# Notebook: a three-helix minibinder against a DUF305 domain protein

The target was a DUF305 domain-containing protein from Acinetobacter; the binder was a 76-residue minibinder. Nobody measured binding here: every structure and every effect below was computed by a prediction model.

Target sequence: MSEQQSATTSNSNDSSEFYSLSTRAYMELTSRMHADMQINYTGNADIDFMRGMIPHHQVVVDMAKVALKYGYDPEVRMLAKNMILAQDIDIKVINAWLKRHFL

Starting design: SDSSSSPFRRSLLRQQARLLERMESFFGKDDPEVRELIERAKEIVREAERNGPSEESLAALRKLLARILDRYLDRQ

The predicted pose of the binder on its target:
């Protein structure tokens, strides 16, 4: 992508310019959560749980990645890495279950 | 000196050990490469339990768990 004029007009002109990059990333993820959490429920508690947990797990992964991109604290970073792994394992288990049930 | 006895690092070790147990149950006994990785991960858990987890041991364990997960994906 070529840069032409935008170097002189700041990259953002909204209230997000007053927040750090990490805060804006967390706010953007929160804005996406509402859409990603909307699923069509079937009335089957097992199916609805398994389908609904994928977007929940993805949000946790994305927040942990923001912490790893901008965060410095070694304990927070170690926790975030473990959380990504734990969510990825569960997503794999959930997807395998859905595949076995043709869902 | 390193704070290898940190309660936080011990909590992370317990979490990784629980993940290892779940992966061992989920992947079963049929893939000898997965079994070998699991046994190596168990050795790291036991050593870290005895000597206190370090950042290095927690990172090594996490990498082994990730490799087990990737191996399972490859067998799909």
């Amino acid at each position: 992508m070529s840069e032409q004029q935008s170097a002189t007009t700041s990259n953002s002109n909204d209230s997000s310019e007053f927040y750090s990059l990490s805060t804006r990333a967390y706010m953007e993820l929160t804005s996406r959560m509402h859409a990603d959490m909307q699923i069509n429920y079937t009335g089957n508690a097992d199916i609805d749980f398994m389908r609904g947990m994928i977007p929940h797990h993805q949000v946790v992964v994305d927040m942990a990645k923001v912490a790893l991109k901008y965060g410095y604290d070694p304990e927070v970073r170690m926790l975030a890495k473990n959380m990504i792994l734990a969510q990825d394992i569960d997503i794999k288990v959930i997807n395998a279950w859905l595949k076995r049930h043709f869902l | 000196s390193d704070s290898s006895s940190s309660p936080f690092r011990r909590s992370l070790l317990r979490q990784q050990a629980r993940l290892l147990e779940r992966m061992e149950s989920f992947f079963g006994k049929d893939d000898p490469e997965v079994r070998e990785l699991i046994e190596r991960a168990k050795e790291i858990v036991r050593e870290a339990e005895r000597n206190g987890p370090s950042e290095e041991s927690l990172a090594a364990l996490r990498k082994l768990l990730a490799r087990i997960l990737d191996r399972y994906l490859d067998r799909q």

## The site

The target offered a helical surface. Met78, Leu79, Leu85, Ala86, Ile89, Val93 and Ala96 gave it a greasy character, while Glu75, Lys81, Asp88, Asp90 and Lys92 supplied charge and Asn82 a polar spot. The binder met it with helices 1 and 3. From helix 1, Phe8, Leu12, Leu19, Met23 and Phe26 covered nonpolar target residues, and Gln16 hydrogen-bonded to Asn82. From helix 3, Leu65 touched Leu85, while Leu69, Tyr72 and Leu73 gathered around Lys92. Arg62 sat near Lys81, a pairing of like charges.

## Methionine in place of Leu65

Leu65, on helix 3, lay against the target's Leu85. This substitution swapped one nonpolar side chain for a more flexible one. I'd call it a predicted loser for binding the target, so the current lead stayed. The model reached no trustworthy placement, leaving no new contacts to explain the result.

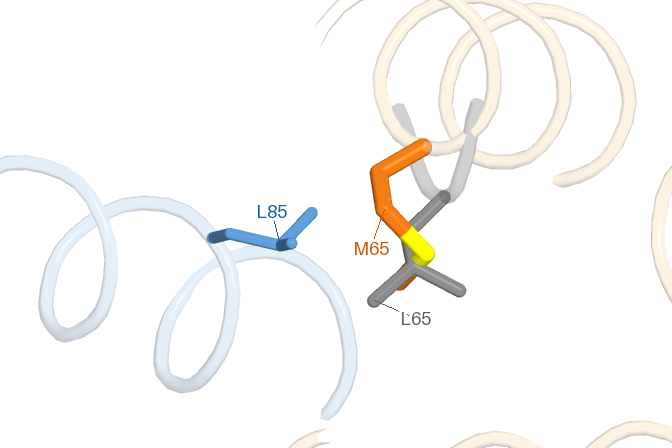
Close-up of methionine in place of Leu65, laid onto the earlier design's pose, with the target's Leu85; the old side chain is gray, the new one orange and the target blue. Dashes in these pictures mark polar contacts in a single prediction; the text counts only contacts that most of the models share.

## Methionine in place of Leu19, glutamine in place of Glu55, valine in place of Leu73

Leu19 on helix 1 touched the target's Leu85, Ala86 and Ile89. On helix 3, Glu55 lay against Met78 and Leu73 against Lys92. Predicted affinity after the three substitutions stood below that of the current lead, which was kept. No reliable interface emerged, and the changes could not be told apart.

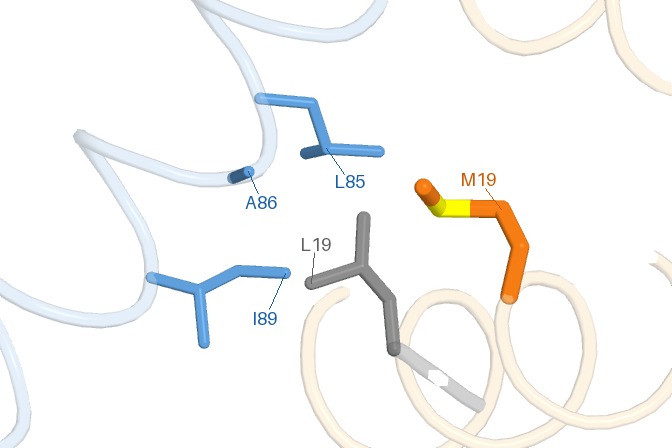
Close-up of methionine in place of Leu19, with the target's Leu85, Ala86 and Ile89.

## Histidine in place of Phe8, alanine in place of Gln16, glutamate in place of Leu73

Phe8 covered the target's Glu75 and Met78, Gln16 hydrogen-bonded to Asn82, and Leu73 touched Lys92. This mutant was likely to bind the target less avidly than the current lead, which stood. The pose was too uncertain to read contacts from. Alanine cannot replace glutamine's side-chain hydrogen bond, which may have contributed, but no single substitution could be blamed.

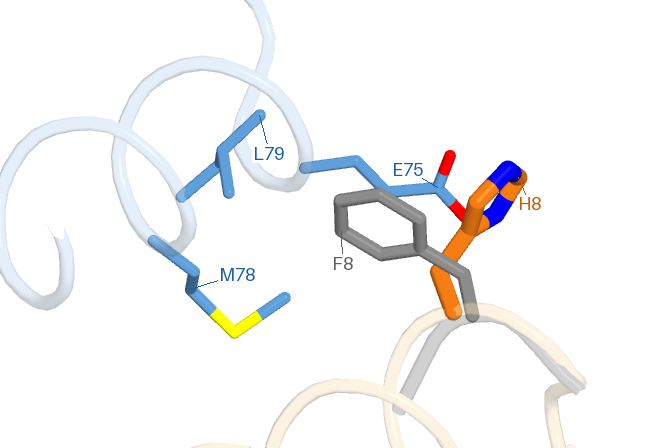
Close-up of histidine in place of Phe8, laid onto the earlier design's pose, with the target's Glu75, Met78 and Leu79.

## Alanine in place of Leu12, methionine in place of Leu69, valine in place of Tyr72

Leu12 touched the target's Met78 and Leu79; Leu69 reached Asp88, Ile89 and Lys92; Tyr72 lay on Lys92. Bearing these substitutions, the binder was predicted to bind the target less strongly, and the current lead remained. Again the model was unsure of the pose. Alanine and valine are smaller than the residues they replaced, so lost coverage is a plausible cause.

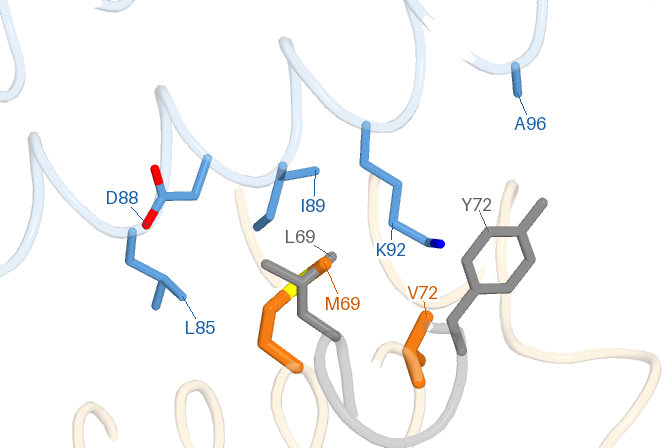
Close-up of methionine in place of Leu69 and valine in place of Tyr72, with the target's Leu85, Asp88, Ile89, Lys92 and Ala96.

## Isoleucine in place of Glu55, methionine in place of Leu65, valine in place of Tyr72

In the current lead Glu55 lay against the target's Met78, Leu65 against Leu85 and Tyr72 against Lys92. For this mutant, predicted binding to the target probably persisted unchanged, and the lead was not replaced. Ile55 moved to Pro74 and Glu75, while Met65 and Val72 kept their predecessors' contacts. Arg9 also formed a salt bridge with Glu75. Gains and losses may have offset one another.

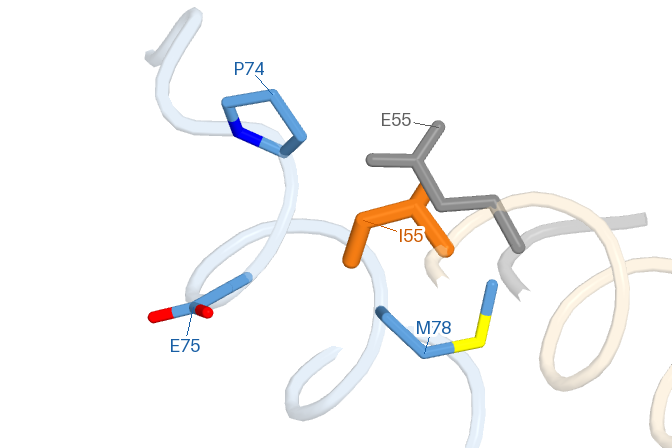
Close-up of isoleucine in place of Glu55, with the target's Pro74, Glu75 and Met78.

## Phenylalanine in place of Arg62

Arg62, on helix 3, lay along the target's Lys81 with its like charge close by. I'd call this substitution neutral for binding the target, as predicted; the current lead stayed. Phe62 touched Lys81 and also Leu85, and Gln15 gained a hydrogen bond to Asn82, but Glu55 let go of Met78. Removing the like charge and adding a nonpolar contact probably helped locally, with that loss as a possible counterweight.

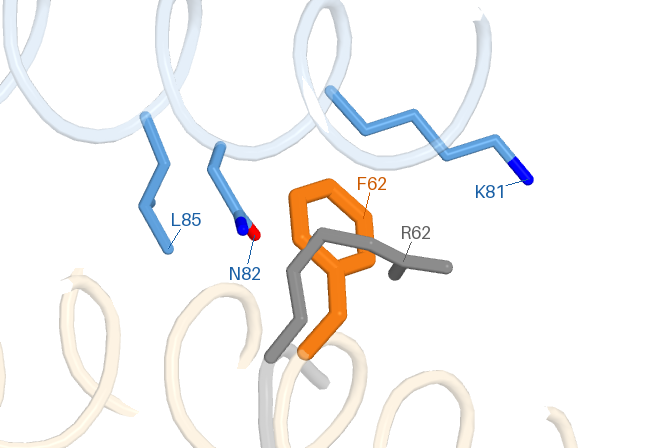
Close-up of phenylalanine in place of Arg62, with the target's Lys81, Asn82 and Leu85.

## Lysine in place of Arg22

Arg22, on helix 1, had no steady contact with the target. The substitution kept the positive charge on a different side chain. Predicted affinity afterwards stood above that of the running best, and this mutant became the current lead. Lys22 touched the target's Ile89 and formed a salt bridge with Asp90. That attraction between opposite charges is the likely reason.

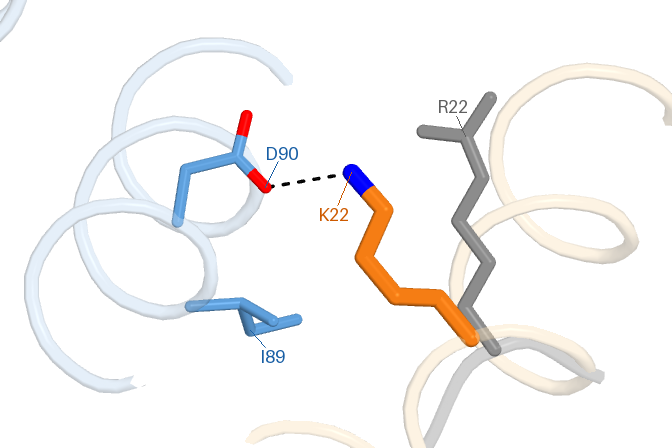
Close-up of lysine in place of Arg22, with the target's Ile89 and Asp90.

## Arginine in place of Ser5, valine in place of Met23, phenylalanine in place of Arg62

Ser5, in the leading loop, had no steady target contact. Met23 on helix 1 touched Ile89, and Arg62 sat by Lys81. This mutant was likely to bind the target far less avidly than the current lead, which was kept. The model gave no dependable pose, so the contacts could not show which substitution did the damage.

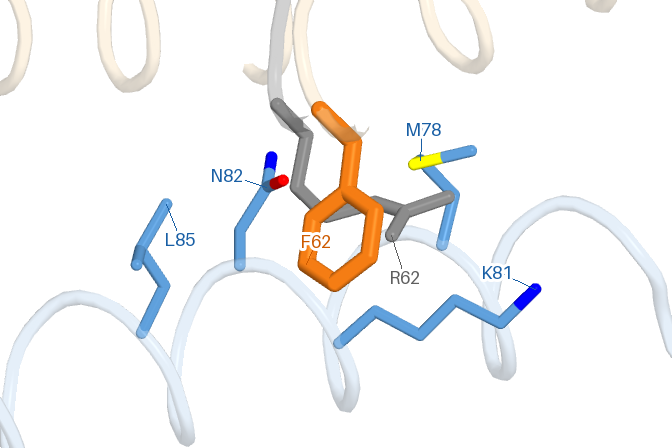
Close-up of phenylalanine in place of Arg62, with the target's Met78, Lys81, Asn82 and Leu85.

## Valine in place of Met23

Here the Met23 substitution was tried alone, where methionine lay against the target's Ile89. Bearing it, the binder was predicted to bind the target less strongly, and the current lead stayed. Val23 still touched Ile89, but Tyr72 lost its contact with Lys92. Valine's smaller side chain probably filled the space less well.

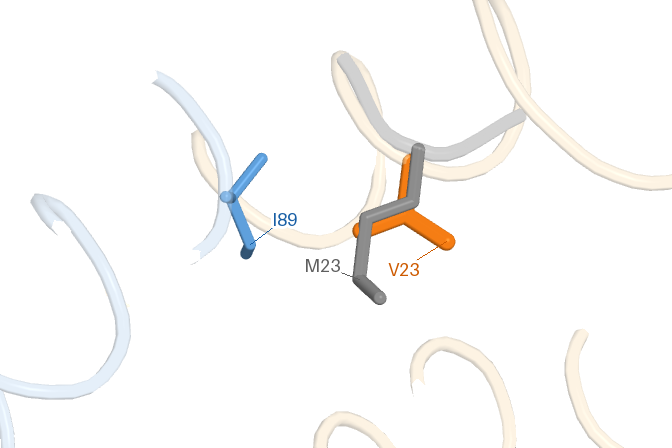
Close-up of valine in place of Met23, with the target's Ile89.

## Isoleucine in place of Leu19, phenylalanine in place of Arg62, methionine in place of Leu69

Leu19 touched the target's Leu85, Ala86 and Ile89; Arg62 sat by Lys81; Leu69 met Asp88, Ile89 and Lys92. For this mutant, predicted binding to the target probably improved, and it became the current lead. Ile19 touched Asn82, Leu85 and Ala86, Phe62 covered Met78, Lys81 and Leu85, and Met69 met Leu85 and Ile89. Arg9 gained a salt bridge with Glu75, although Phe8 and Glu55 lost Met78. Fuller nonpolar coverage around Leu85 may explain the gain, which belonged to the set.

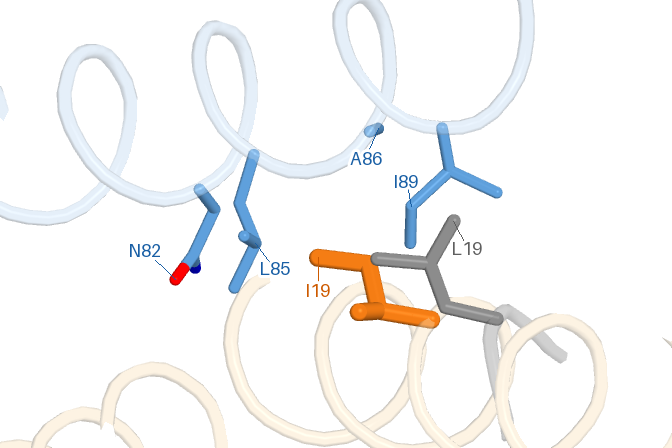
Close-up of isoleucine in place of Leu19, with the target's Asn82, Leu85, Ala86 and Ile89.

## Valine in place of Ile19

Ile19 in the new lead touched the target's Asn82, Leu85 and Ala86. I'd call this substitution a predicted loser for binding the target; the current lead stayed. Val19 kept Leu85 and Ala86 but lost Asn82. Valine is one carbon smaller than isoleucine, and that small loss of reach was the likely cause.

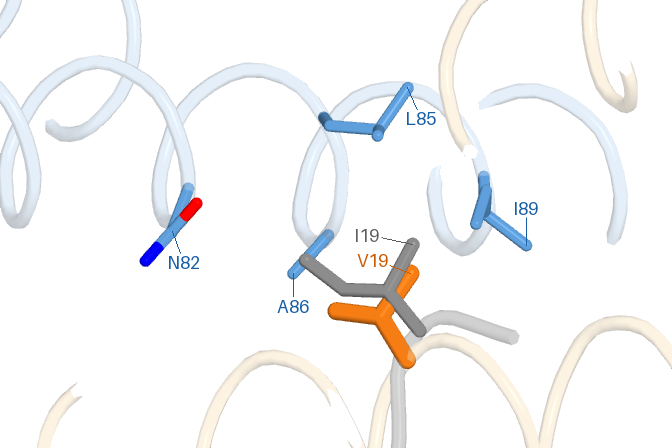
Close-up of valine in place of Ile19, with the target's Asn82, Leu85, Ala86 and Ile89.

## Alanine in place of Arg9, lysine in place of Phe62, isoleucine in place of Leu73

Arg9 held a salt bridge with the target's Glu75, Phe62 covered Met78, Lys81 and Leu85, and Leu73 touched Lys92. Predicted affinity after these substitutions stood far below that of the running best, which was retained. No confident arrangement came back. Alanine cannot form the salt bridge, and Lys62 would bring a positive charge back near Lys81; either could have hurt.

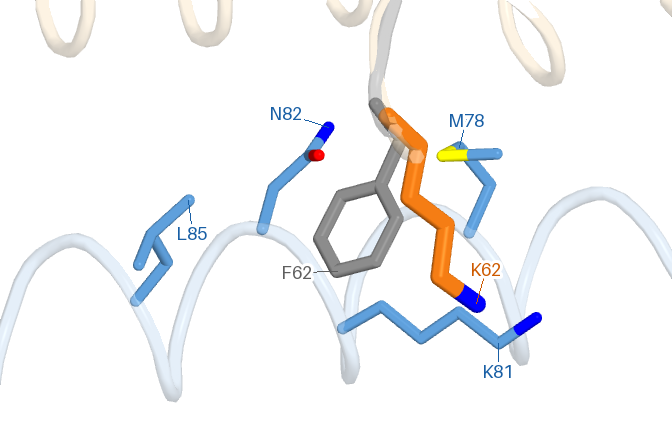
Close-up of lysine in place of Phe62, laid onto the earlier design's pose, with the target's Met78, Lys81, Asn82 and Leu85.

## Arginine in place of Ser5, isoleucine in place of Glu55, aspartate in place of Leu73

Ser5 touched nothing steadily, Glu55 lay against the target's Pro74, and Leu73 lay against Lys92. This mutant was likely to bind the target more avidly than the running best, and it became the current lead. Ile55 touched Pro74 and Glu75, and Asp73 formed a salt bridge with Lys92; Arg5 still had no steady contact. The new charge pairing probably helped, though the three substitutions were not separated.

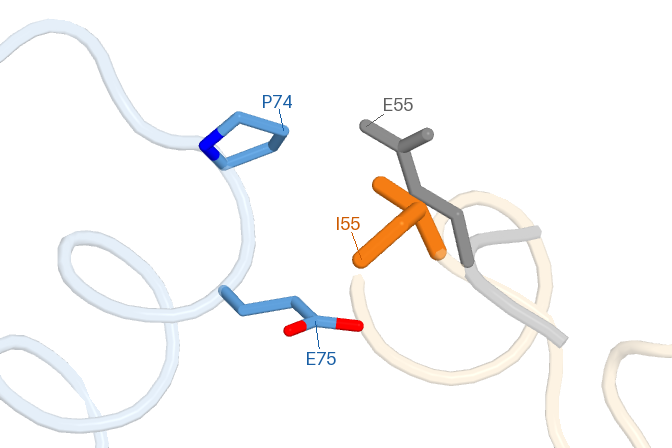
Close-up of isoleucine in place of Glu55, with the target's Pro74 and Glu75.

## Asparagine in place of Leu12, leucine in place of Phe62, arginine in place of Asp73

Leu12 touched the target's Met78 and Leu79, Phe62 covered Met78, Lys81 and Leu85, and Asp73 paired with Lys92. Bearing these substitutions, the binder was predicted to bind the target much less strongly; the current lead stayed. Asn12 hydrogen-bonded to Asn82 but left the nonpolar pair, Leu62 lost Leu85, and Arg73 only grazed Asp88. Arg9's salt bridge with Glu75 also vanished. Lost nonpolar cover and lost charge pairing together offer a likely reason.

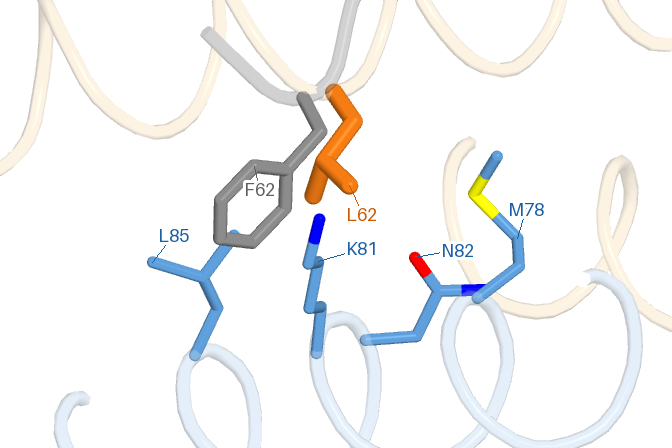
Close-up of leucine in place of Phe62, with the target's Met78, Lys81, Asn82 and Leu85.

## Leucine in place of Phe26, isoleucine in place of Phe62, histidine in place of Met69

Phe26, on helix 1, touched the target's Lys92, Val93 and Ala96. Phe62 covered Met78, Lys81 and Leu85, and Met69 met Leu85, Ile89 and Lys92. For this mutant, predicted binding to the target probably deteriorated, and the lead was kept. Leu26 held only Val93, Ile62 lost Leu85, and His69 lost Ile89 while hydrogen-bonding to Lys92. Both phenylalanines gave way to smaller side chains, so reduced coverage was the likely cost.

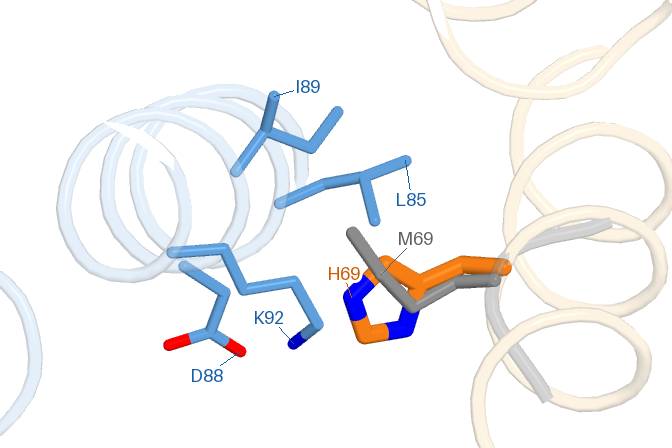
Close-up of histidine in place of Met69, with the target's Leu85, Asp88, Ile89 and Lys92.

## Glutamate in place of Ala59

Ala59, on helix 3, made only glancing contact with the target's Met78. I'd call this substitution neutral for binding the target, by prediction, and the current lead stayed. Glu59 lay against Met78 and formed a salt bridge with Lys81. The contacts alone don't explain why this brought no gain.

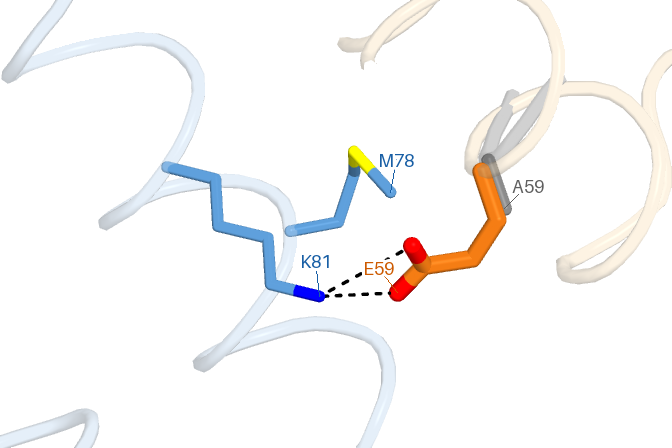
Close-up of glutamate in place of Ala59, with the target's Met78 and Lys81.

## Valine in place of Met23, in the later lead

Met23 still lay against the target's Ile89 when this substitution was repeated in the changed background. Predicted affinity stood far below that of the running best, which remained in place. Val23 touched Ile89 too, so the contact list did not account for the drop; valine's smaller size is the likeliest explanation.

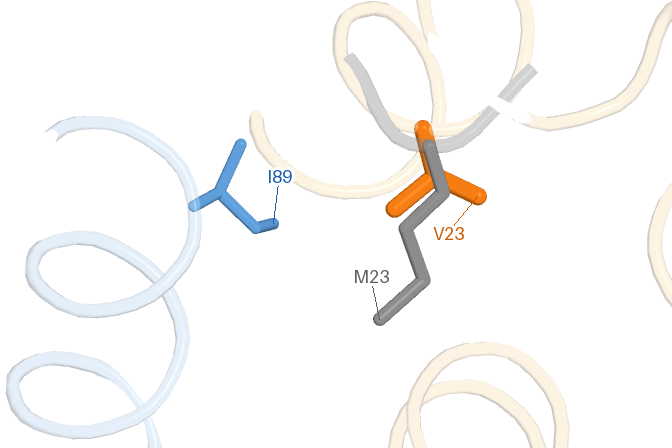
Close-up of valine in place of Met23 in the later lead, with the target's Ile89.

## Glutamate in place of Asp2

Asp2, in the leading loop, had no steady target contact. The mutant was likely to bind the target about as well as the running best, and the current lead was retained. Glu2 had no steady contact either. The same charge, away from the interface, plausibly changed little.

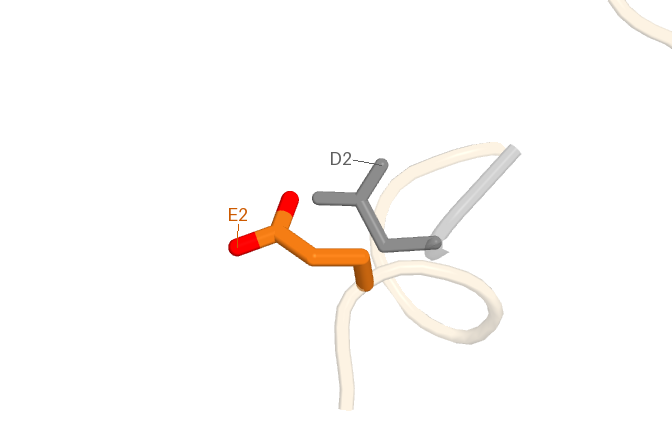
Close-up of glutamate in place of Asp2, with no target residue close enough to be drawn.

## The final design

The overall best was the mutant that brought in Arg5, Ile55 and Asp73, on top of Lys22, Ile19, Phe62 and Met69. It was predicted to bind far better than the starting design, with a confidently modelled interface.

Final design: SDSSRSPFRRSLLRQQARILEKMESFFGKDDPEVRELIERAKEIVREAERNGPSIESLAALFKLLARIMDRYDDRQ

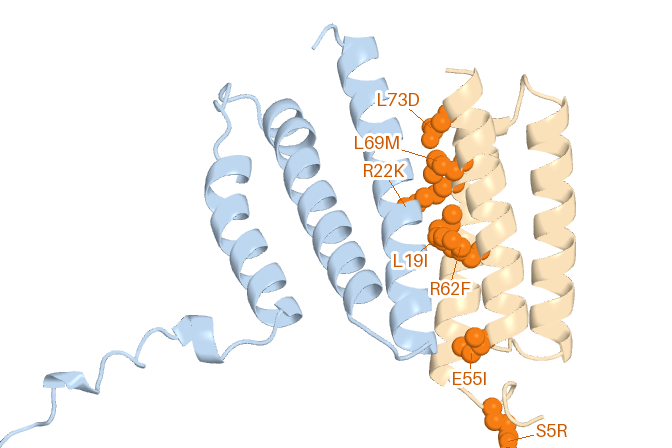
The whole final complex, with the target pale blue, the binder pale orange and the side chains that differ from the start as orange spheres.

## What this target wants from a binder

The predictions favored a nonpolar core edged with matched charges. On helix 1, the clearest lessons came from single substitutions: methionine at 23 against Ile89, where valine failed twice; isoleucine rather than valine at 19, near Leu85 and Ala86; and lysine rather than arginine at 22, facing Asp90. Leucine at 12 and phenylalanine at 26 suited the nonpolar surface, though their replacements were tested only in groups.

On helix 3, position 62 favored a large, nonpolar phenylalanine over Met78, Lys81 and Leu85. Alone it was neutral, but it belonged to an improved set, and the sets that replaced it with leucine, isoleucine or lysine all fell. Leucine at 65 was the safer choice against Leu85, since methionine alone did worse, yet methionine was tolerated in one combination. Isoleucine at 55 and methionine at 69 were also part of improved sets, without separate proof.

For charge, the predictions favored arginine at 9 near Glu75 and aspartate at 73 near Lys92, again with support only from combinations. An acid at 73 was no guarantee: glutamate there sat in a losing set. The neutral Glu59 showed that an added salt bridge need not pay. What to avoid, then, is shrinking side chains in the nonpolar core, placing positive charge beside Lys81 or Lys92, and giving up nonpolar cover for a lone hydrogen bond.